The target is bacilliredoxin SRU_1493.

Target sequence: MPYPKQMVEPMRKELTQLGVEELRTPDEVDAAFDQAEDETMLLVINSVCGCAAGNARPAVAKAKDATDHHPDRYLTVFAGQDLEATERTREYLAGIPPSSPFFALFRDGQPVYVVERKHIEGRNADVIARDLVEAFEAYCGDEEPPADAPSRPDPSSSGEGLPSTFQSIT

Starting nanobody, numbered sequentially along the chain: EVQLVESGGGLVQPGGSLTLSCAASGFTVSSYVMAWYRQAPGKKRELVAAILTTGTTGYMDSVKGRFTISRDNAKNSVYLQMNSLRAEDTAVYYCARPDDEDNRVLSWGQGTLVTVSS

A model of the two together, with the target as the first chain:
């Protein structure tokens, strides 16, 4: 059951005021992906959760300010609010477990880099923005991505600001 | 384990007030969206009020201005202050932690009955 419109409208505006295009229906999702050939797109799955408010949405603003390398389009769907649009979006992310908040960078309509909820919780917006900028610089140019370009952040501990060089023991 | 225990229900006259409490265990209430739902006899269960991790609150139109959701992080508890009660507020009230992905509640407590009658 969706939350009241007035409660979530500010969360939608946090992204749309940055120029992120909000997709509210499955048809809008399909239209966005029909245009994906020869483009890069960042998809943001928005959420009412605290890690979206404190970390994920602010990270978008920080990433947009921090680099000249951008995806051609920024898109968002709202998990738990626009249920059908979110479900349709996840069909383009087949094989990736659902989570929100969530980022996927698409190149030519295929996901090349993802940030799942587990990569967002416990990490501040600056760290997440750095991950996004590194992905943009690897994937959003005319040049082929480096052969060893990562497809996801280093799964560091939940400590804020830890470098991505921390090795997972688990 | 996650547990939510509602209390504070009872019989109250129209125009009266009542405070519902929800004691949580197995998780920290401030880290999640918390909500109150209600179910009147023969009706679907409906969202009444929610409080986000940021403290932002939201209400269904029928209760806005009369009901207030709040939380006490030290007691790991959520409250629903109900003022200006009406007969149509008669229901079993449930505290819940909606799922972050689709806002479904996978488990419910026993609920607390509120009866508004003269």
């Amino acid at each position: 059951m969706p939350y009241p419109k007035q409660m979530v409208e500010p969360m939608r505006k946090e992204l749309t005021q940055l120029g992120v295009e909000e997709l509210r229906t499955p048809d809008e999702v399909d239209a966005a992906f029909d245009q994906a050939e020869d483009e890069t797109m960042l998809l943001v799955i928005n959420s009412v959760c605290g890690c979206a408010a404190g970390n994920a949405r602010p990270a978008v603003a920080k990433a947009k300010d921090a680099t000249d390398h951008h995806p051609d389009r920024y898109l968002t769907v709202f998990a738990g609010q626009d249920l059908e649009a979110t479900e349709r979006t996840r069909e383009y992310l087949a094989g990736i477990p659902p989570s929100s908040p969530f980022f996927a960078l698409f190149r030519d309509g295929q996901p090349v880099y993802v940030v799942e909820r587990k990569h967002i919780e416990g990490r501040n917006a600056d760290v997440i923005a750095r991950d996004l900028v590194e992905a943009f610089e690897a994937y959003c140019g005319d040049e082929e991505p480096p052969a060893d370009a990562p497809s996801r952040p280093d799964p560091s501990s939940s400590g804020e600001g830890l470098p991505s060089t921390f090795q997972s023991i688990t | 384990e996650v547990q939510l225990v509602e209390s504070g229900g009872g019989l109250v006259q129209p125009g009266g007030s009542l405070t519902l409490s929800c004691a949580a265990s197995g998780f920290t209430v401030s880290s999640y969206v918390m909500a109150w739902y209600r179910q009147a006899p023969g009706k679907k269960r409906e969202l009444v009020a929610a409080i986000l991790t940021t403290g932002t609150t939201g209400y269904m139109d029928s209760v806005k201005g009369r009901f207030t959701i709040s939380r006490d992080n030290a007691k790991n508890s959520v409250y629903l202050q109900m003022n200006s009660l009406r007969a149509e507020d008669t229901a079993v009230y449930y505290c819940a932690r909606p799922d972050d992905e689709d806002n479904r509640v996978l488990s419910w407590g026993q609920g607390t009955l509120v009866t508004v009658s003269s």

All structures here are computer models, and every binding outcome is predicted from them rather than measured.

Binder Ala50, in CDR2, rests against target Tyr3 and Met7. Binder Glu101, in CDR3, forms a salt bridge with target Arg90 and hydrogen bonds with Gly80 and Ser100. With the starting nanobody as the reference, what do Ala50→Met and Glu101→Met do together?

Prediction: The modelled interface deteriorates, and both edits are dropped. The mutant has no reliable placement on the target. Methionine cannot form a salt bridge and may crowd the space around position 50, but either edit could be responsible.

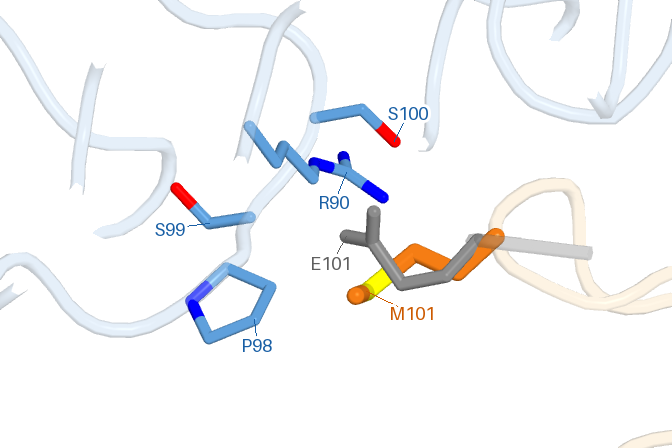
Glu101→Met near target Arg90, Pro98, Ser99 and Ser100, with the old side chain gray, the new one orange and target residues blue. Dashes in these pictures mark polar contacts in a single prediction; only those that persist from model to model count as bonds in the text.

Binder Gly58, in CDR2, only grazes target Pro4 and Met7. How does Gly58→Phe compare with the reference?

Prediction: This edit is predicted to weaken binding and is not kept. No dependable binding position emerges. Glycine has no side chain, so its light contact need not mean there is room for an aromatic ring.

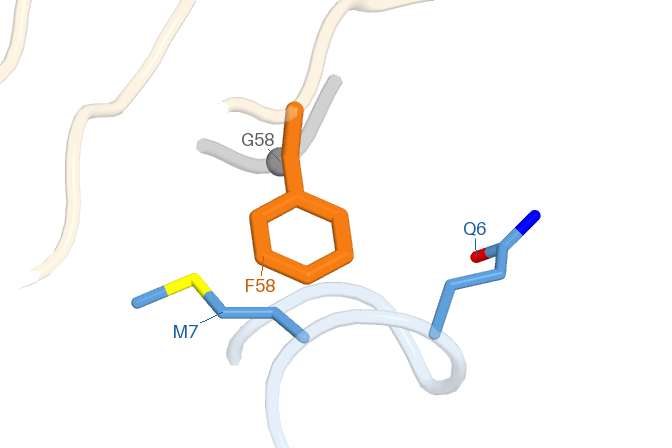
Gly58→Phe beside target Gln6 and Met7.

In CDR3, binder Asp102 makes marginal contact with target Gly80 and Leu83. What follows from reversing its charge with Asp102→Arg?

Prediction: Modelled binding is about the same, so the reference stays. The arginine finds no lasting partner, and binder Glu101 and Asn103 lose their hydrogen bonds to target Gly80. Position 102 seems peripheral, though the contacts do not explain why those losses cost so little.

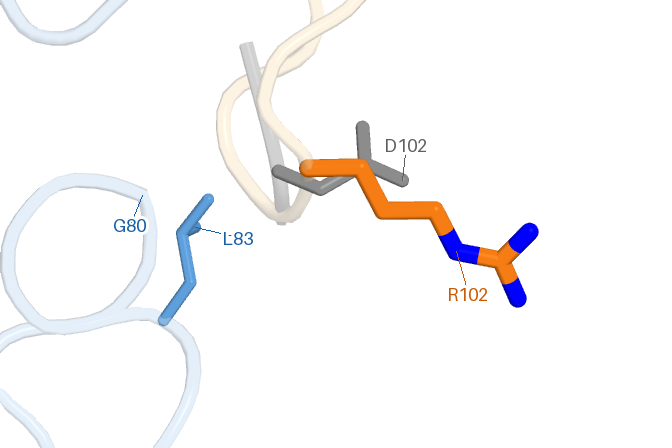
Asp102→Arg with target Gly80 and Leu83.

One mutant combines Gly58→Met, close to target Pro4 and Met7, with Glu101→Trp, which replaces the partner of target Arg90, Gly80 and Ser100. How does it fare?

Prediction: The pair is predicted to weaken binding, and neither edit carries forward. The complex is too uncertain for new contacts to be read. Added bulk at either site or the lost charge could contribute, and this mutant cannot separate them.

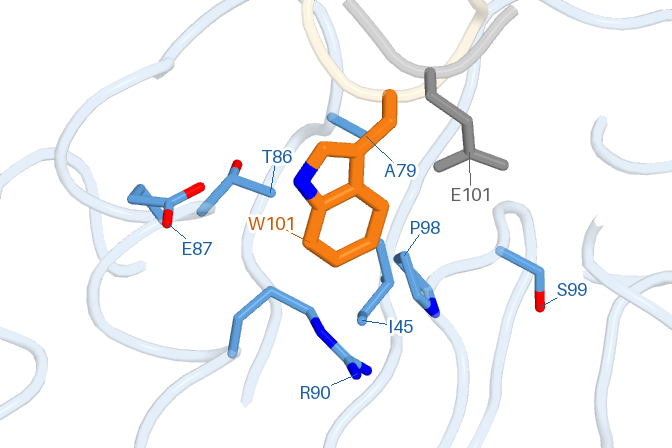
Glu101→Trp among target residues including Ala79, Thr86, Glu87, Arg90 and Ser99.

Binder Asn103, in CDR3, sits against target Met1, Tyr3 and Gly80 and hydrogen bonds to the Gly80 backbone. What is the effect of Asn103→Trp?

Prediction: The modelled interface deteriorates sharply, and the reference keeps its asparagine. The mutant settles into no clear arrangement with the target. Tryptophan is probably too large for this spot and unable to reproduce the small amide's hydrogen bonding.

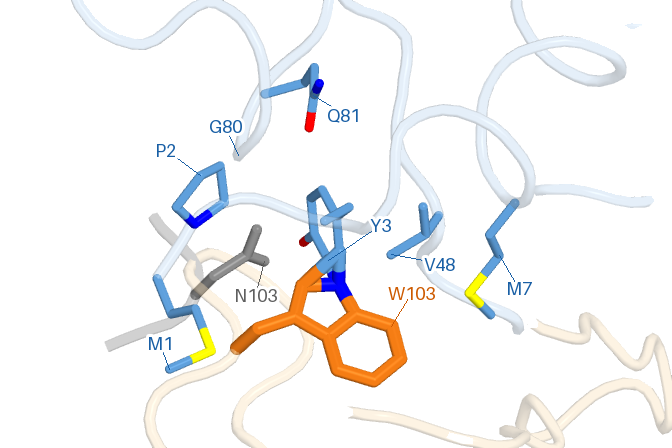
Asn103→Trp with target Met1, Pro2, Tyr3, Gly80 and nearby residues.

The methyl group of binder Ala50 lies by target Tyr3 and Met7. What happens when Ala50→Gly removes it?

Prediction: Binding is predicted to weaken, so alanine stays. The model cannot place this mutant with confidence. Even a methyl group may supply useful nonpolar packing, and glycine may also loosen the backbone at the start of CDR2.

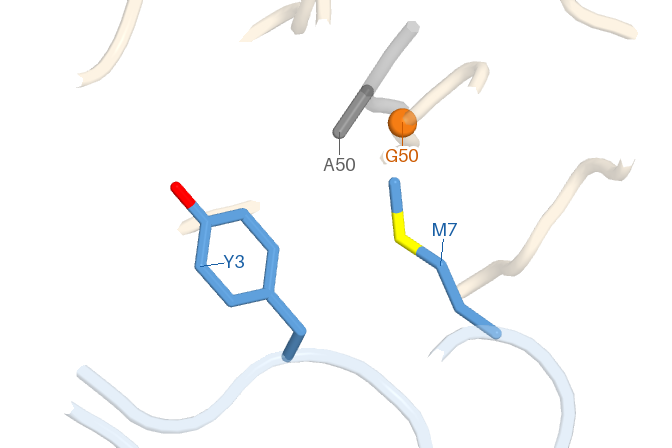
Ala50→Gly next to target Tyr3 and Met7.

In CDR2, binder Leu52 leans on Met7 and Met11 of a target helix, while binder Tyr59 brushes target Pro4. What comes of pairing Leu52→Asp with Tyr59→Met?

Prediction: The modelled interface improves greatly, and this mutant becomes the reference. Asp52 still contacts both methionines, and Met59 hydrogen bonds through its backbone to target Gln6. Binder Leu47, Thr56 and Met60 gain contacts with target Met1, Met7 and Pro4, respectively. This face of the nanobody seems to sit more snugly against the target's N-terminal segment, although this mutant alone cannot show which edit is responsible.

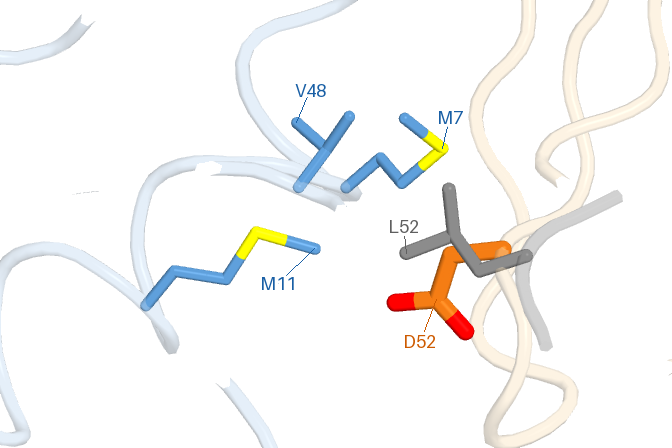
Leu52→Asp with target Met7, Met11 and Val48.

Binder Pro98, at the base of CDR3, lies against target Tyr3. How does Pro98→Lys affect the complex?

Prediction: The edit is predicted to strengthen binding and joins the reference. Lys98 keeps the Tyr3 contact. Binder Asp100 gains a backbone hydrogen bond to target Ser47, and binder Glu101 gains a salt bridge with target Arg117. Meanwhile, binder Leu47, Asp52 and Lys64 lose their respective contacts with target Tyr3, Met7 and Gln6. Replacing the rigid proline may let CDR3 bring its acidic residues into better positions.

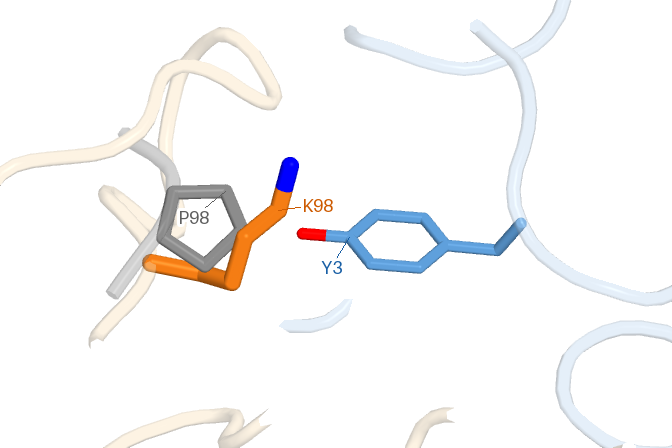
Binder Pro98→Lys beside target Tyr3.

Binder Asn103 now hydrogen bonds to target Tyr3 and to the backbone at target Met1 and Gly80. What does the similarly sized replacement Asn103→Asp do?

Prediction: Binding is predicted to weaken greatly, and the edit is discarded. No trustworthy complex forms in the model. Asparagine's amide can donate hydrogen bonds to backbone carbonyls, whereas a charged aspartate side chain cannot. Taken with the tryptophan mutant, this suggests that the site needs both compact size and a donor.

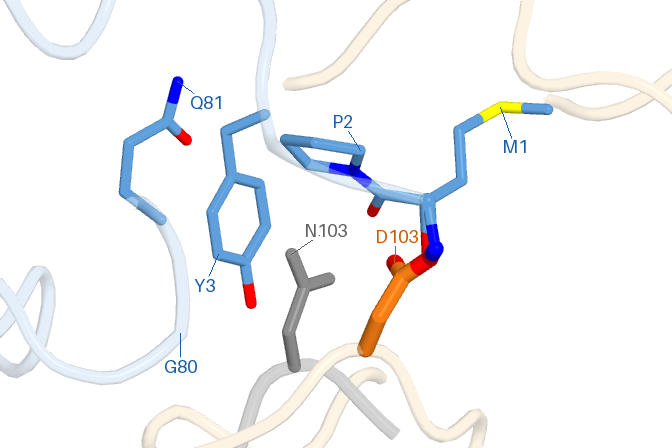
Asn103→Asp among target Met1, Pro2, Tyr3, Gly80 and Gln81.

The backbone of binder Met59 hydrogen bonds to target Gln6. How does Met59→Asn compare with the reference?

Prediction: The modelled interface deteriorates, so methionine is retained. Asn59 lacks that bond and only skims target Pro4 and Gln6, much as the original tyrosine skimmed Pro4. Methionine's flexible, nonpolar side chain may position the backbone in a way that neither alternative does.

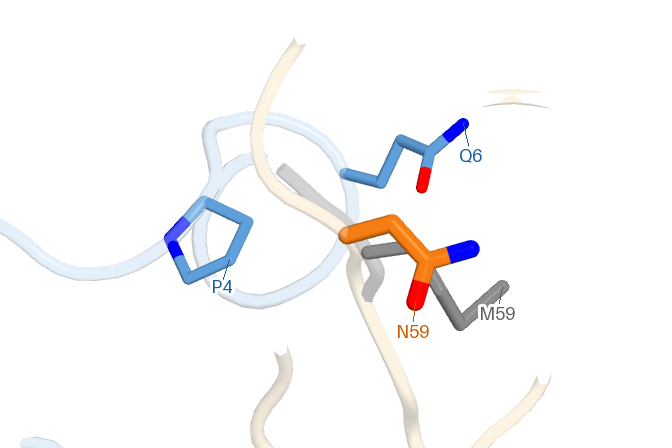
Met59→Asn near target Pro4 and Gln6.

Binder Asp52 currently contacts target Met11. What happens when Asp52→Leu restores the starting residue?

Prediction: The modelled interface improves, making this mutant the reference. Leu52 nestles against target Met7 and Val48, a nonpolar patch that probably suits it better than a carboxylate. Binder Leu47 regains target Tyr3, and binder Lys64 hydrogen bonds to target Gln6, while binder Val33, Thr56 and Lys98 ease away from target Val48, Met7 and Tyr3, respectively. The earlier gain from the paired edits therefore most likely comes from Tyr59→Met.

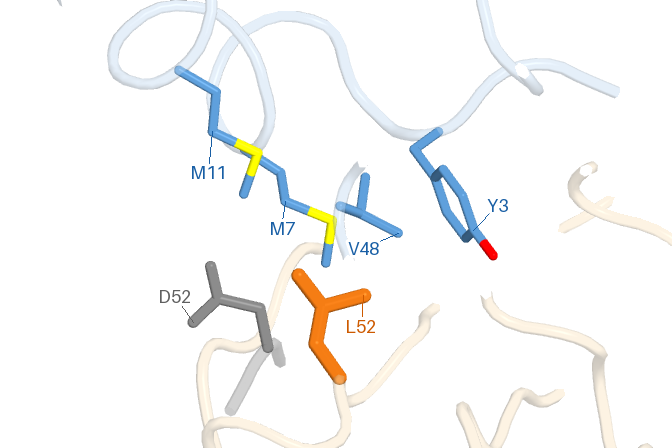
Asp52→Leu with target Tyr3, Met7, Met11 and Val48.

Binder Gly58 remains in faint contact with target Pro4 and Met7. What is the result of Gly58→Glu?

Prediction: This edit is predicted to weaken binding severely and is set aside. The mutant's position on the target is unresolved. Since phenylalanine also fares poorly here, as does the double mutant containing methionine, the likely problem is a lack of room or a need for glycine's backbone freedom. Burying a charge could add to the cost.

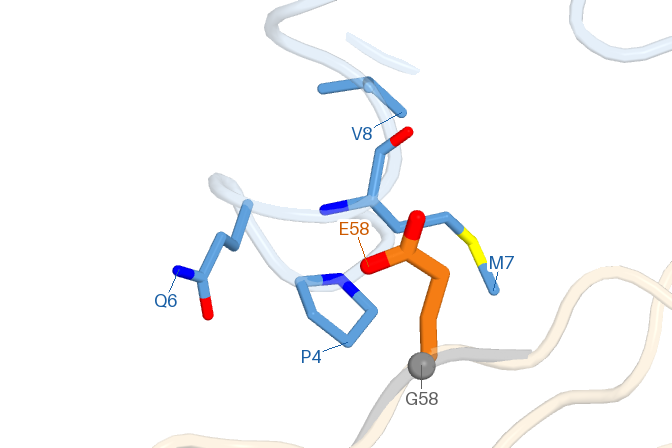
Gly58→Glu, laid onto the reference's pose, with target Pro4, Gln6, Met7 and Val8.

Binder Thr56, in CDR2, just reaches target Met7. What does exchanging its hydroxyl for more hydrocarbon, through Thr56→Ile, do?

Prediction: Computed binding is essentially unchanged, and the reference keeps threonine. Ile56 makes only glancing contact with target Met7 and Met11, while binder Glu46 picks up target Met1. Position 56 probably lies too near the rim for extra nonpolar surface to matter.

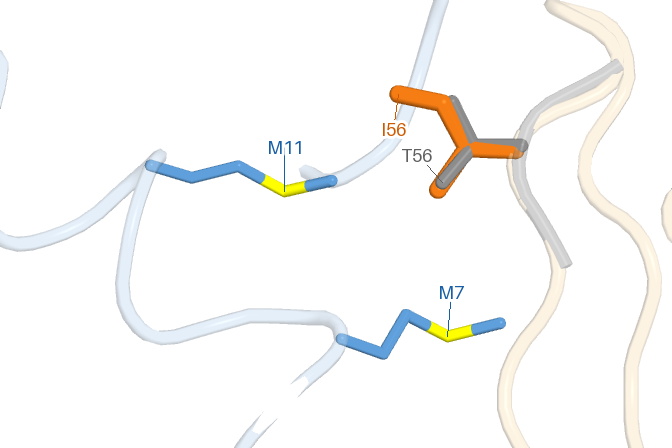
Thr56→Ile near target Met7 and Met11.

Binder Leu52 rests on target Met7 and Val48. How does the complex respond to Leu52→Lys?

Prediction: The modelled interface deteriorates markedly, so leucine remains. No convincing bound arrangement is found. The nonpolar patch probably accommodates a long, positively charged side chain poorly. Aspartate is tolerated here, though less favored than leucine, so length or the sign of the charge may matter more than simply being charged.

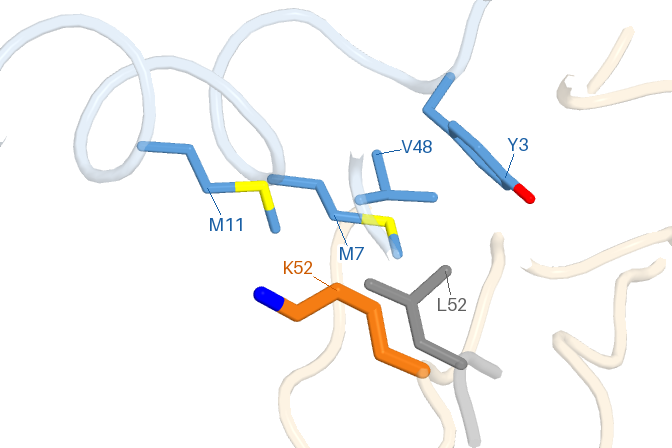
Leu52→Lys among target Tyr3, Met7, Met11 and Val48.

In the reference, binder Lys98 has only slight contact with target Tyr3. What follows from Lys98→Ala?

Prediction: Shortening the side chain is predicted to weaken binding, and lysine stays. Ala98 touches Tyr3 just as lightly, so direct contacts do not explain the difference. Lysine apparently offers more than the absence of proline, perhaps by supporting the shape of CDR3.

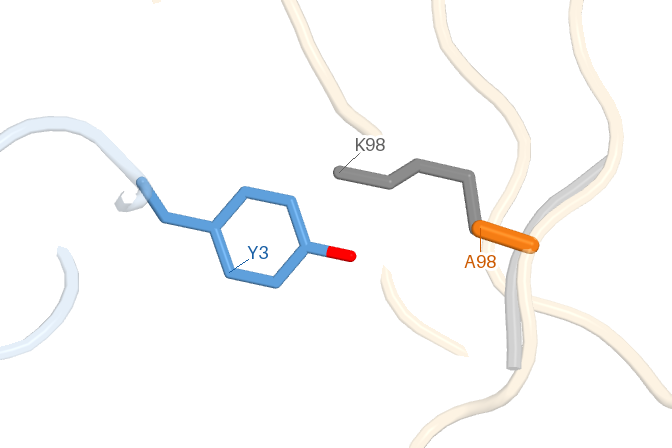
Lys98→Ala beside target Tyr3.

The best design overall carries Tyr59→Met and Pro98→Lys, with leucine restored at position 52. Its interface is modelled with confidence, and it is predicted to bind far more strongly than the starting nanobody.

Final sequence: EVQLVESGGGLVQPGGSLTLSCAASGFTVSSYVMAWYRQAPGKKRELVAAILTTGTTGMMDSVKGRFTISRDNAKNSVYLQMNSLRAEDTAVYYCARKDDEDNRVLSWGQGTLVTVSS

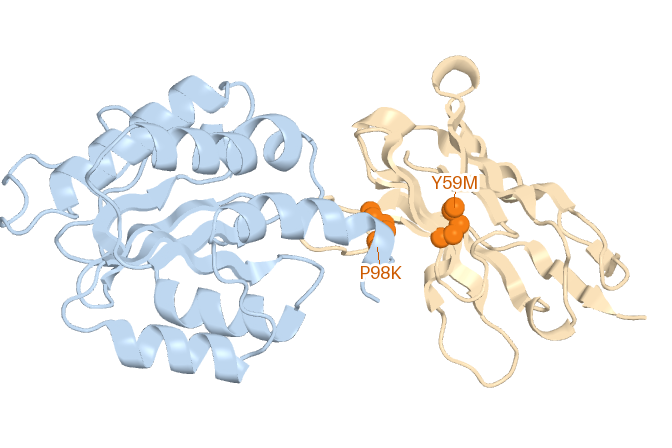
The whole final complex, with the target pale blue, the binder pale orange and the side chains from Tyr59→Met and Pro98→Lys as orange spheres.

The predictions favor a binder that meets the target's N-terminal segment with nonpolar side chains of modest size. Binder Val33, Leu47 and Ala50 gather around target Tyr3, binder Leu52 covers target Met7 and Val48, and binder Met60 meets target Pro4. Binder Lys64 adds a hydrogen bond to target Gln6.

In CDR3, they favor specific polar groups. Binder Asn103 supplies a small neutral amide for target Met1, Tyr3 and Gly80. The acidic binder residues Asp100 and Glu101 lie against target Arg117, the former making a salt bridge, and they hydrogen bond to target Ser47 and Ser100, respectively. Methionine at binder position 59 and lysine at 98 are also preferred, probably for how they position their neighbors.

On the binder, the models argue against adding a large or charged side chain at Gly58, trimming Ala50 or Lys98, placing asparagine at 59, putting a charge (especially lysine) at 52, or making 103 bulky or acidic. Replacing Glu101 looks unfavorable too, though it is only changed alongside other edits. The edits tried at the peripheral positions 56 and 102 make little predicted difference.